# Reading a nanobody interface on a bacterial nucleotidyltransferase domain

## The site and the starting design

What stands out on this target? A phenylalanine on a helix offers an exposed aromatic ring, with apolar residues beside it and charged ones around them. The target is a bacterial nucleotidyltransferase domain-containing protein, and the binder is a nanobody. All structures and binding outcomes here come from a computer prediction, not from measurement.

The target's sequence is: MLSRQEVIDRLSALKPVLTENYGLMNLGLFGSYARNEQTAGSDIDLLVEIDTPDFNRLAGILIFLEEQFPVKIDLVRKRDTMREKFLTRIEKEIVYV

The starting nanobody's sequence is: DVQLVESGGGSVQAGGSLRLSCAASGRYSDNVAFAWFRQAPGKEREFVVAITLKNLRPSYADSVKGRFTISVDNAKDTVYLQMNSLKPEDTAVYYCAAVVANYDDYRFSAYWGLGTQVTVSS

The predicted pose of the binder on its target:
């Protein structure tokens, strides 16, 4: 089972590739891995910002990351229409890389 | 959650045809895209084709354009990949995927089948 720090370190190393290939602008870890409460079945939850978002870029990021980690990746794309309650909850625990 | 089961793989001579099926089950909305990916031995998984249920407009990788056709039977929750004019380079494990959006928490998640082997002989 991956540790919180191993996930953070690996994401930090991968961020430049995601920026270059998929237009990633920002990447943050939230959820159980960010809180160090993950179990064997826990997903890695990521908040992403993309400069020209479309389905192929989102799918590309998701596929690339799932090849780099032995666990399921859930992506949340940050956008202006997100509910403030949701954003406030994430911001309490998020770790940007 | 979405479960995906592929079938229809097998061995065929170059120039032949195969039709893959992907049976989807579980809960999902019309905000879903189905895709086929493939992975040849020693290579990374690569995109083949995707289609969204909302507009039914497919997008093909250049390497398969004109030879492969994706279709959806919504009544049977089944996605098909018709593969014609097969080449040895098409040899791979073919994976069905679904990319779904969740309204409540803004997540995009991918769900994958276990894959079906396609082997194209010279």
């Amino acid at each position: 089972m991956l540790s919180r720090q191993e996930v953070i370190d690996r994401l930090s190393a991968l961020k430049p590739v995601l920026t270059e290939n998929y237009g990633l602008m920002n990447l943050g870890l939230f959820g159980s891995y960010a809180r160090n409460e993950q179990t064997a079945g826990s997903d890695i939850d990521l908040l992403v910002e993309i400069d020209t978002p479309d389905f192929n870029r989102l799918a590309g990021i998701l596929i690339f990351l799932e090849e780099q980690f032995p666990v399921k990746i859930d992506l949340v794309r940050k956008r202006d229409t997100m509910r403030e309650k949701f954003l406030t909850r994430i911001e309490k625990e998020i770790v940007y890389v | 959650d979405v479960q995906l089961v592929e079938s229809g793989g097998g061995s065929v001579q170059a120039g032949g045809s195969l039709r893959l099926s992907c049976a989807a089950s579980g809960r999902y909305s019309d905000n879903v895209a189905f895709a086929w990916f493939r992975q040849a031995p020693g290579k990374e998984r690569e995109f083949v084709v995707a289609i969204t249920l909302k507009n039914l407009r497919p997008s093909y990788a250049d390497s398969v354009k004109g030879r492969f056709t994706i279709s959806v039977d919504n009544a049977k929750d089944t996605v098909y990949l018709q593969m014609n004019s097969l080449k040895p380079e098409d040899t791979a494990v073919y994976y069905c995927a679904a990319v779904v959006a969740n309204y409540d928490d803004y997540r995009f998640s991918a769900y994958w089948g276990l894959g079906t082997q396609v082997t194209v002989s010279s």

Where does the starting design touch? Residues are numbered sequentially along each chain. The phenylalanine is target F55, met by binder A33 (CDR1), A50 (CDR2) and V99 (CDR3). Further along the helices, binder F37 and W112 pack on target I63, and A110 on L62. Binder F108 covers target L58, while its backbone pairs with that of strand residue L75. Binder R107 forms salt bridges with target D45 and D74. At the far end, binder Y106 lies against target M82, R83 and F86.

## The second loop and the far end of the third

Is the effect of N55D, in the binder's CDR2, on affinity positive, negative or null? Null, by prediction: the mutant ranks about level with the starting design, which stays the best design so far. Neither N55 nor D55 holds a steady contact with the target, which fits the small effect. Elsewhere, binder Y106 loses a hydrogen bond to target R83.

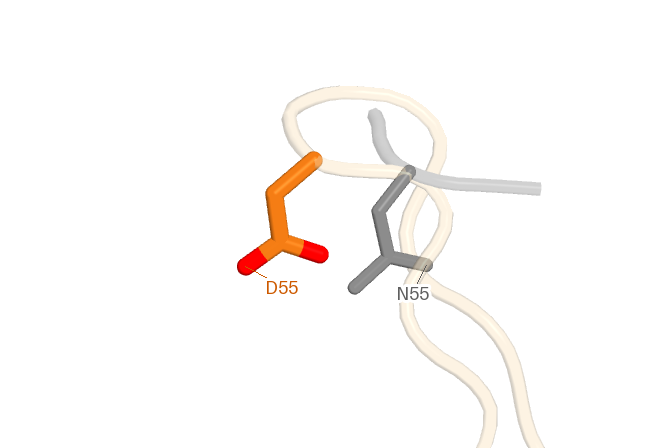
Close-up of N55D, with the old side chain in gray and the new one in orange; target residues would be blue, but none is close enough to be drawn. These views use one predicted model apiece and draw its polar contacts as dashes; only those that persist from model to model count as bonds in the text.

How does the mutant combining D104L, D105R, Y106I and F108Y, all in CDR3, fare against the best design so far? It is predicted to fare worse, so the starting design is kept. Before the change, D104 makes a backbone hydrogen bond to target R83, D105 packs on F86, Y106 packs on and hydrogen-bonds with R83, and F108 covers L58. The mutant's pose is too uncertain to compare contacts. Isoleucine cannot replace tyrosine's hydrogen bonds, a likely cost, but four mutations share the result.

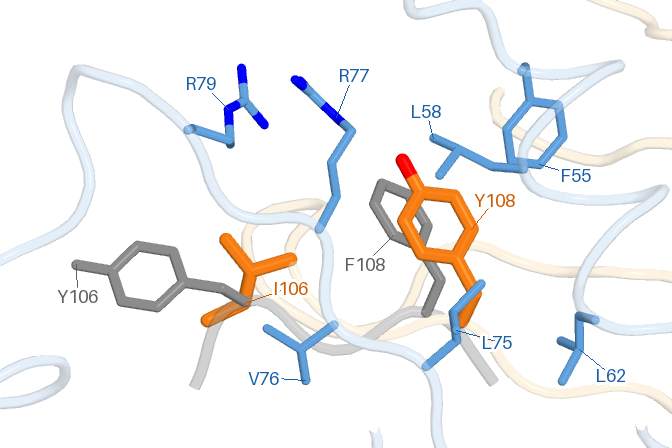
Close-up of Y106I and F108Y, with target residues including L58, L75, R77 and R79.

What consequence does Y111G, near the end of CDR3, have for binding to the target? Binding is predicted to become weaker, and the starting design remains the best so far. Y111 packs on target K72. Glycine has no side chain with which to do the same, which probably explains the loss, although the mutant's own pose cannot be relied on.

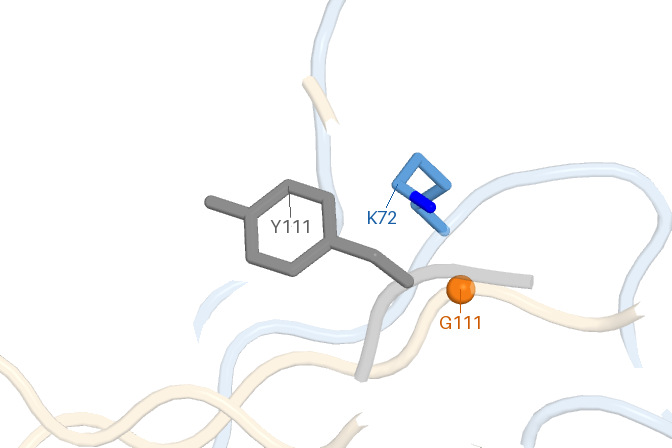
Close-up of Y111G beside target K72.

How would R57V in CDR2, together with Y106R and F108W in CDR3, change the interaction? It would weaken it, the prediction says, and the starting design is kept again. R57 has no steady contact to lose, whereas Y106 and F108 both sit in the interface. The new pose is unclear. An arginine at 106 would bring positive charge towards target R83, a plausible problem, but this mutant cannot separate the three mutations.

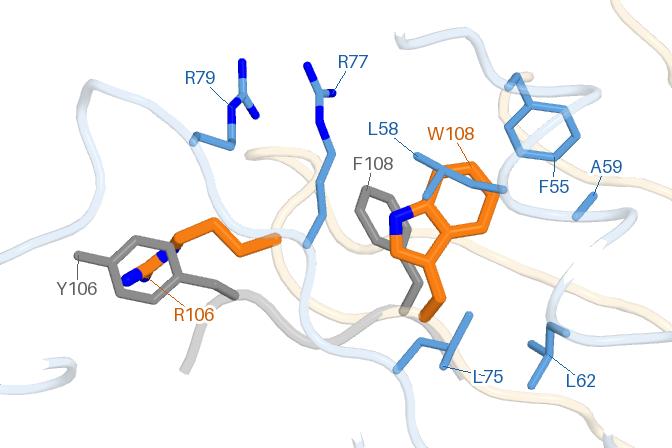
Close-up of Y106R and F108W, with target residues including F55, L58, R77 and R79.

## The helix face

Is predicted binding lower or higher after T52N and L53N in CDR2, combined with A110M in CDR3? Higher, and by a large margin: all three mutations are carried forward in the new best design so far. T52 had no steady contact, while N52 packs on target N56 and hydrogen-bonds to it. A110 packed on L62; M110 reaches I63 and E66. N53, like L53, touches nothing steadily. The whole pose also shifts, bringing binder N31 onto F55 and F37 onto E67, and moving V99 from F55 to A59, while Y106 gives up its contact with M82 and a hydrogen bond to R83. A polar partner for N56 and a larger apolar side chain by I63 probably both suit the helix, but their shares are not isolated.

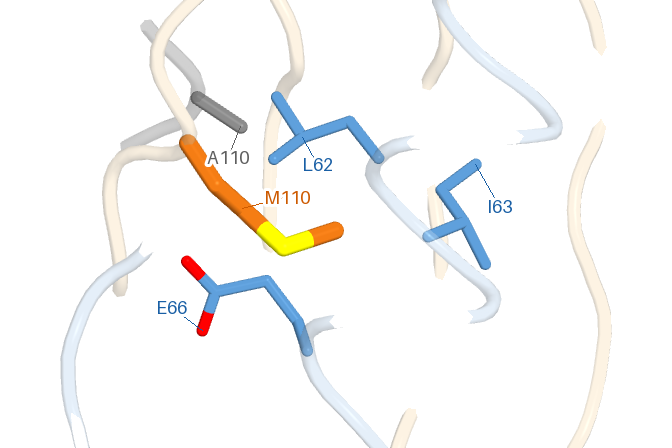
Close-up of A110M, with target residues L62, I63 and E66.

Is the effect on affinity of N31D and A33R in CDR1, N52I in CDR2 and F108I in CDR3 positive, negative or null? Null, as far as the prediction can tell, so none of the four is carried forward. D31 stays on target F55, as N31 did. R33 adds A59 and a hydrogen bond to N56, while I52 loses the one N52 made and only grazes the helix. I108 keeps F108's packing on F55 and L58 and its backbone pairing with L75. The new bond to N56 may offset the lost one. Further off, Y106 trades contacts with R77 and R79 for ones with M82 and R83, and V99 returns to F55.

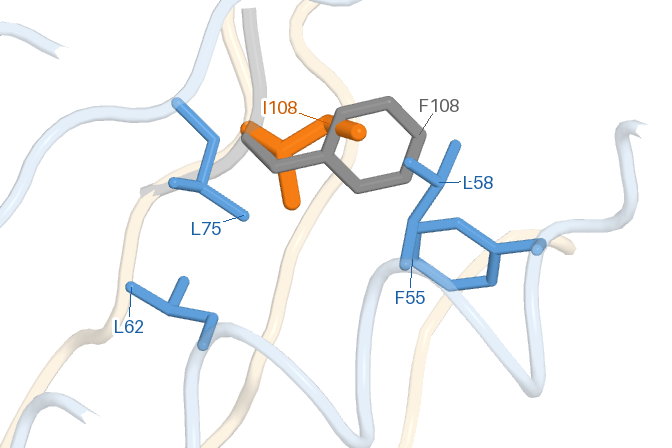
Close-up of F108I, with target residues F55, L58, L62 and L75.

## The strand edge and the third loop

How does the mutant carrying V32S in CDR1 with A101R, Y106F and F108W in CDR3 fare against the best design so far? Far worse, according to the prediction, and the earlier design is kept. In that design, V32 and A101 each only graze target F55, Y106 pairs backbone to backbone with R77 and packs on R77 and R79, and F108 packs on F55 and L58. With no dependable pose for the mutant, the contacts do not explain the result, and the blame cannot be divided among four mutations.

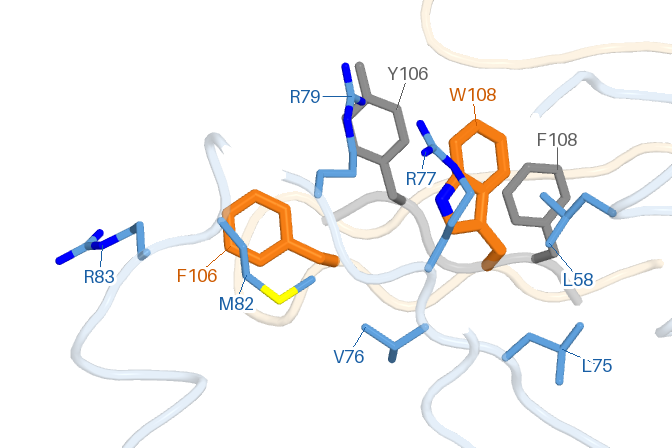
Close-up of Y106F and F108W, with target residues including L58, L75, R77 and R79.

What consequence does Y106R alone have for binding? Binding is predicted to become much weaker, and Y106 stays. The tyrosine packs against target R77 and R79. Arginine would put a third positive charge beside those two, and repulsion is the likely reason for the loss, though the mutant's pose is not settled enough to show it.

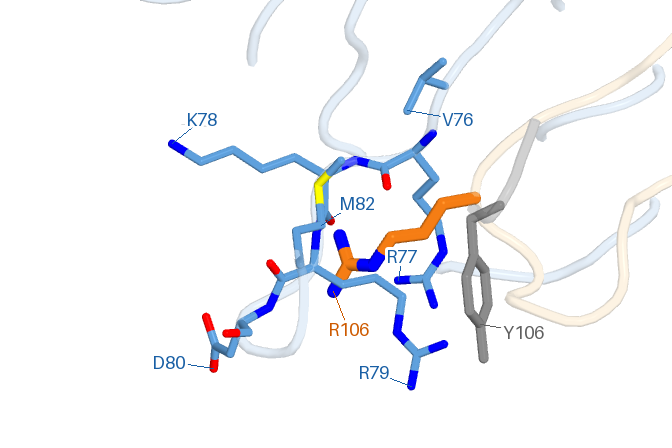
Close-up of Y106R, laid onto the earlier design's pose, with target residues including V76, R77, R79 and M82.

How would Y103F, D105P and Y106F, three neighbors in CDR3, change the interaction? They would weaken it badly, on this prediction, and none is kept. Yet the visible contacts change little. Position 103 touches nothing steadily before or after. P105 packs on target F86, where D105 only grazed V76. F106 keeps the backbone pairing with R77 and the packing on R79, losing only its packing on R77. These contacts do not account for so large a drop.

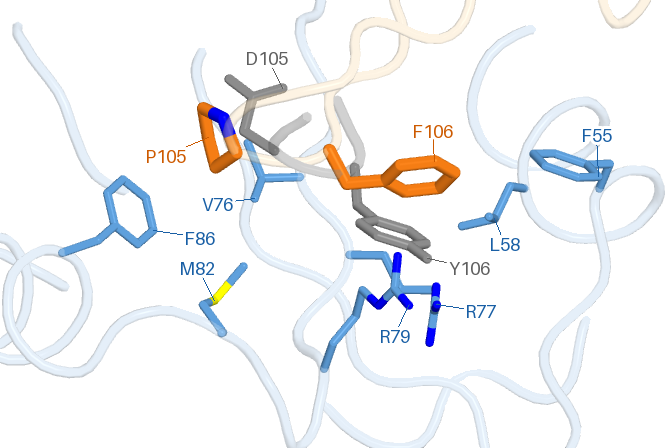
Close-up of D105P and Y106F, with target residues including V76, R77, R79 and F86.

Is predicted binding lower or higher after F108W alone? Neither; it is essentially the same, and the best design so far keeps F108. W108 still packs on target F55 and L58, adds A59, and retains the backbone pairing with L75. Both side chains are large and aromatic, so they probably serve this apolar patch about equally well. Binder Y106 also gains a contact with M82.

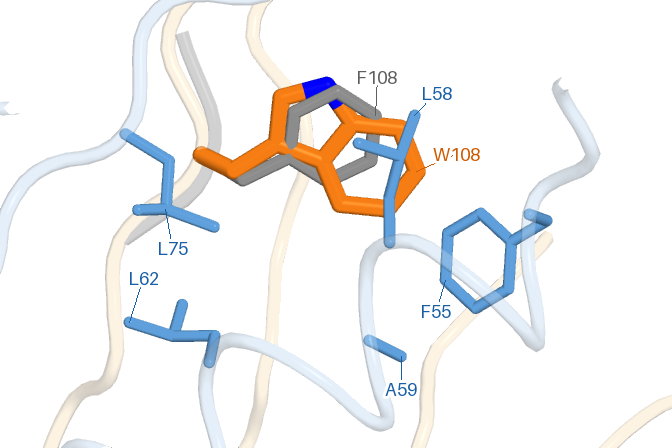
Close-up of F108W, with target residues F55, L58, A59, L62 and L75.

## Polar partners around the apolar center

Is the effect on affinity of K54L and N55D in CDR2, with A101Y and F108W in CDR3, positive, negative or null? Positive, the prediction says, and all four mutations join the new best design so far. D55 hydrogen-bonds to target N56, which N55 only grazed. Y101 hydrogen-bonds to R79, where A101 merely brushed F55. W108 packs on F55, L58 and L75, and L54 has no steady contact. Y106 moves from R77 and R79 towards M82, R83 and F86, while R107 leaves V76. The two new polar contacts are a plausible source of the gain, since F108W alone made no clear difference, but the mutant does not isolate them.

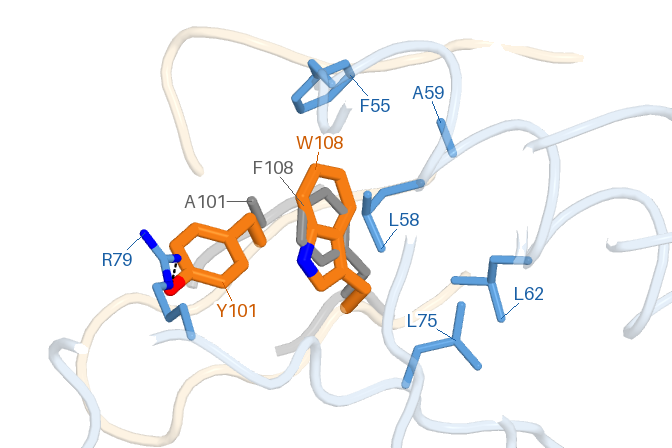
Close-up of A101Y and F108W, with target residues including F55, L58, L75 and R79.

How does the S109R mutant, changed in CDR3, fare against the best design so far? It is predicted to fare better, so R109 is carried forward. S109 made a hydrogen bond to target D74; R109 packs on D74 and forms a salt bridge with it. Opposite charges attract, which likely explains the gain. Binder R107 also strengthens its hold on D74 and returns to V76, while Y106 lets go of R83's backbone and F86.

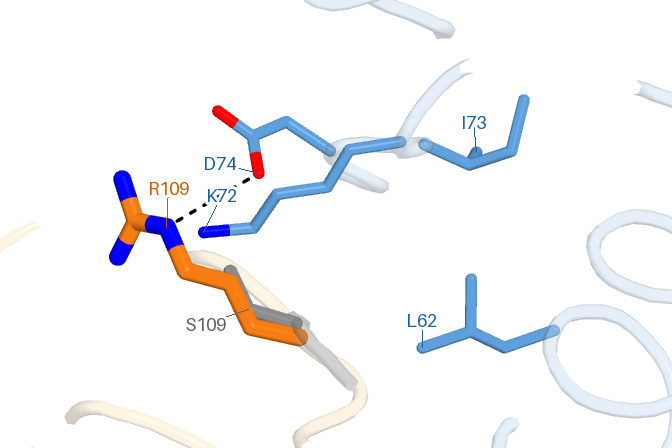
Close-up of S109R, with target residues L62, K72, I73 and D74.

## Around the edges and beneath the loops

What consequence do R57V in CDR2 and D104E and Y106R in CDR3 have for binding? Binding is predicted to become far weaker, and the S109R design remains the best so far. R57 only grazed target N56, and V57 does not reach it. Position 104 has no steady contact either way. R106, however, sits near R83, a like charge that probably hurts. Binder A33 and N52 now pack on F55, but N52 stops packing on N56. The three mutations share the outcome.

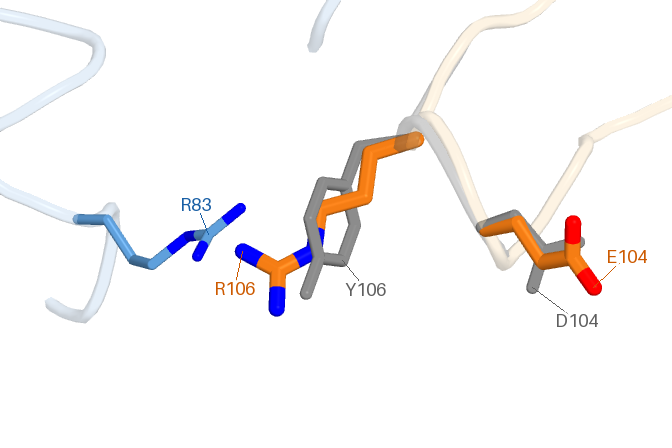
Close-up of D104E and Y106R, with target residue R83.

How would M110L, in CDR3, change the interaction? It would weaken it greatly, by prediction, so M110 stays. L110 still packs on target L62, I63 and E66, and its backbone gains a hydrogen bond to K72, so its own contacts do not explain the loss. Nearby, binder F47 loses its packing on I63 and its backbone hydrogen bond to E67, and F37 leaves E67. Leucine's different shape may disturb these neighbors.

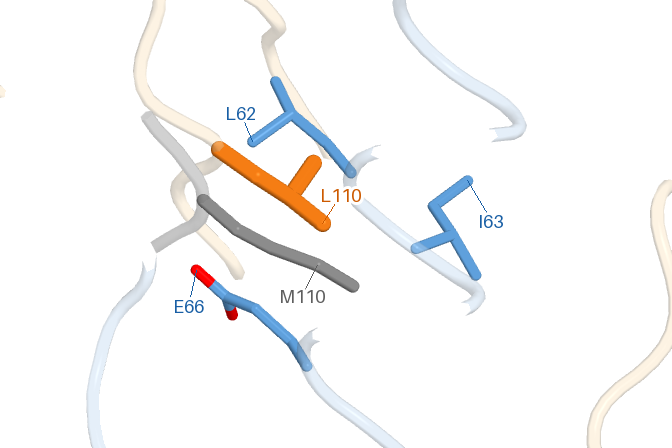
Close-up of M110L, with target residues L62, I63 and E66.

Is predicted binding lower or higher after V32I in CDR1? Much lower, and V32 is retained. Valine and isoleucine alike only graze target F55, so the direct contact says little. The damage shows elsewhere: N52 and D55 lose contacts with N56, and F47 loses its backbone hydrogen bond to E67. Those losses may matter more than the new contacts A33 makes with F55 and Y106 with R83.

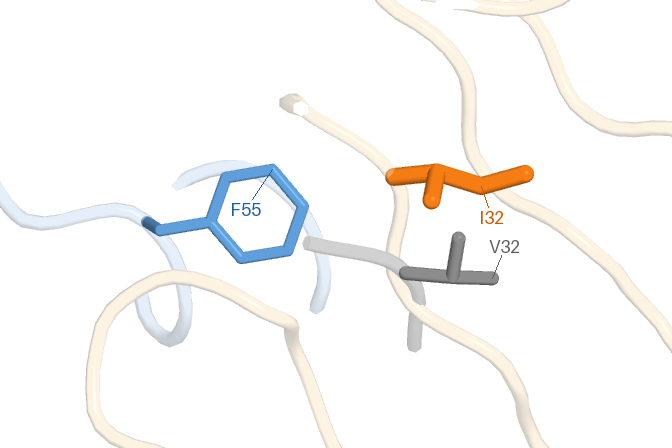
Close-up of V32I beside target F55.

Is the effect on affinity of N52L and R57H in CDR2, with Y101V and Y106N in CDR3, positive, negative or null? Strongly negative, the prediction says, and none is carried forward. L52 still packs on target N56 but cannot hydrogen-bond to it, and V101 loses the hydrogen bond to R79. H57 has no steady contact, while N106 gains a hydrogen bond to R77's backbone. D55 also loses its bond to N56, and M110 leaves L62. Putting apolar side chains where polar ones were bonding is a likely cost, though the mutations are not separated.

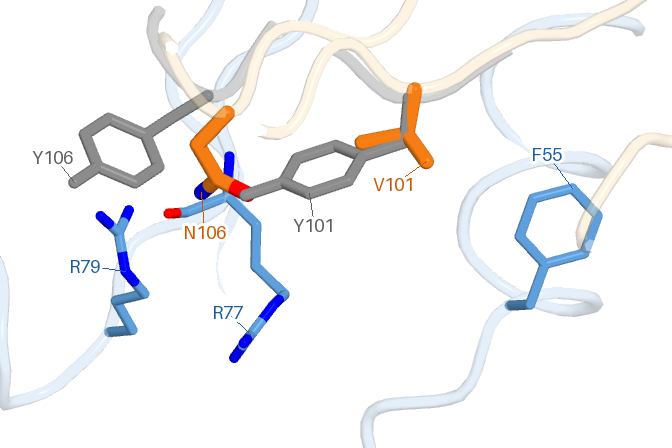
Close-up of Y101V and Y106N, with target residues F55, R77 and R79.

How does the mutant with R57V in CDR2 and Y103R and Y106R in CDR3 fare against the best design so far? Far worse, as predicted, and that design is unchanged. V57 loses a faint contact with target N56, and R103 touches nothing steadily, just as Y103 did. R106 again lies near R83, so repulsion is a reasonable inference. New packing of A33 and N52 on F55 does not make up for it.

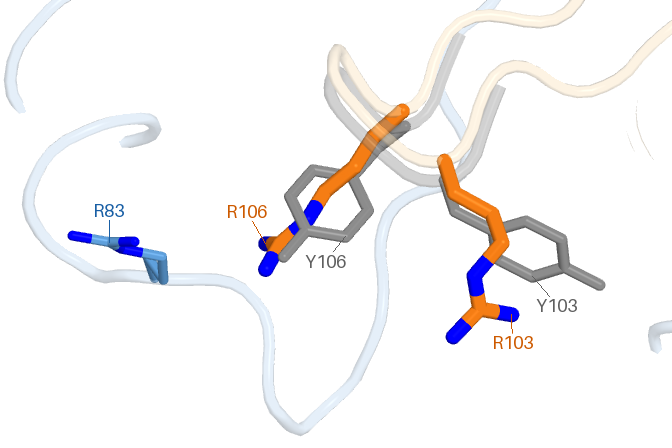
Close-up of Y103R and Y106R, with target residue R83.

What consequence does R57Y, in CDR2, have for binding? None that the prediction can distinguish, and R57 is kept. Arginine only grazed target N56, and tyrosine has no steady contact, so little is at stake here. Binder W112 gains a hydrogen bond to E66, without a clear benefit.

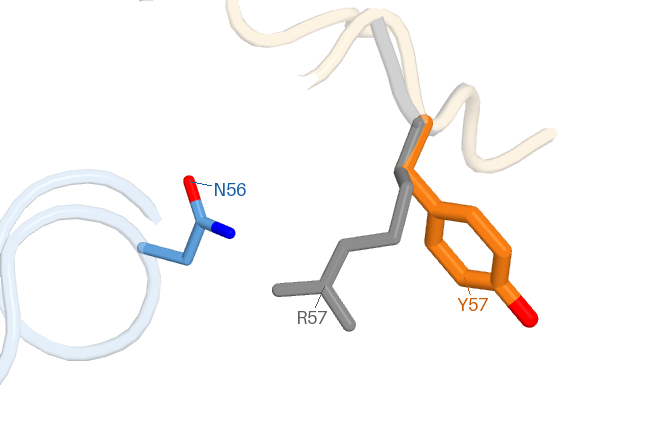
Close-up of R57Y, with target residue N56.

How would Y101E, in CDR3, change the interaction? It would weaken it severely, on this prediction, and Y101 stays. This is puzzling, because E101 replaces the hydrogen bond to target R79 with a salt bridge, and A33 gains packing on F55. The contacts do not explain the drop.

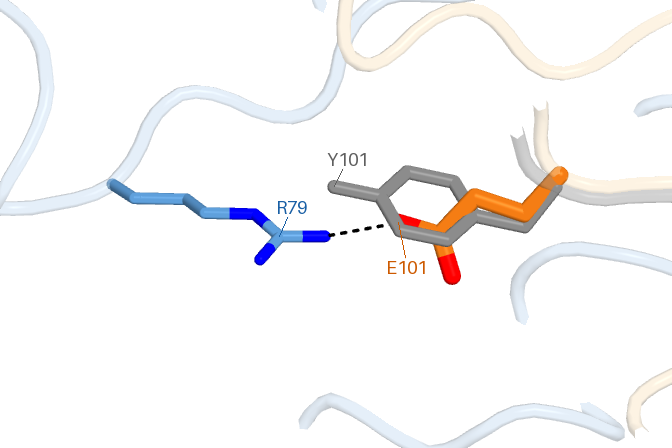
Close-up of Y101E beside target R79.

## What this target wants from a binder

Which design comes out on top? The S109R mutant does, carrying T52N, L53N, K54L, N55D, A101Y, F108W, S109R and A110M. It is predicted to bind far better than the starting design, with a confidently modelled interface.

The final nanobody's sequence is: DVQLVESGGGSVQAGGSLRLSCAASGRYSDNVAFAWFRQAPGKEREFVVAINNLDLRPSYADSVKGRFTISVDNAKDTVYLQMNSLKPEDTAVYYCAAVVYNYDDYRWRMYWGLGTQVTVSS

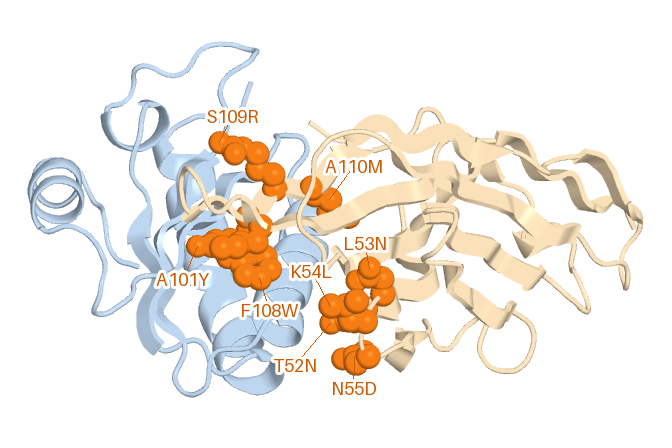
The whole final complex, with the target in pale blue, the binder in pale orange, and the side chains that differ from the start as orange spheres.

What do the predictions favor at the center? They favor a large apolar side chain at binder position 108, over target F55, L58 and L75. Phenylalanine and tryptophan perform alike, and isoleucine was tolerated alongside other changes. At 110, methionine over L62, I63 and E66 is favored, and even leucine costs a great deal. V32 also seems worth keeping, despite its faint contact.

Where does charge help? At target D74, where R107 and R109 both form salt bridges; R107 reaches D45 too. Arginine at 109 is a gain isolated by a single mutation. The opposite holds at 106, near target R77, R79 and R83: arginine there is harmful by itself, and every mutant that changes Y106 is predicted to do worse, though the other replacements never appear alone.

Which polar contacts deserve care? N52 and D55 both hydrogen-bond to target N56, and Y101 to R79. They arrived within groups, so their separate worth is unproven. Replacing Y101 with glutamate fails despite a salt bridge, a reminder that one attractive contact does not guarantee a better design. Y111, beside K72, is also best left alone, judging from the starting design.

Where is there freedom? Position 57 accepts tyrosine without clear change, so it offers room to vary but little promise of gain. The predictions favor an apolar center, positive charge facing D74, polar side chains at N56 and R79, and no added positive charge near the target's arginines.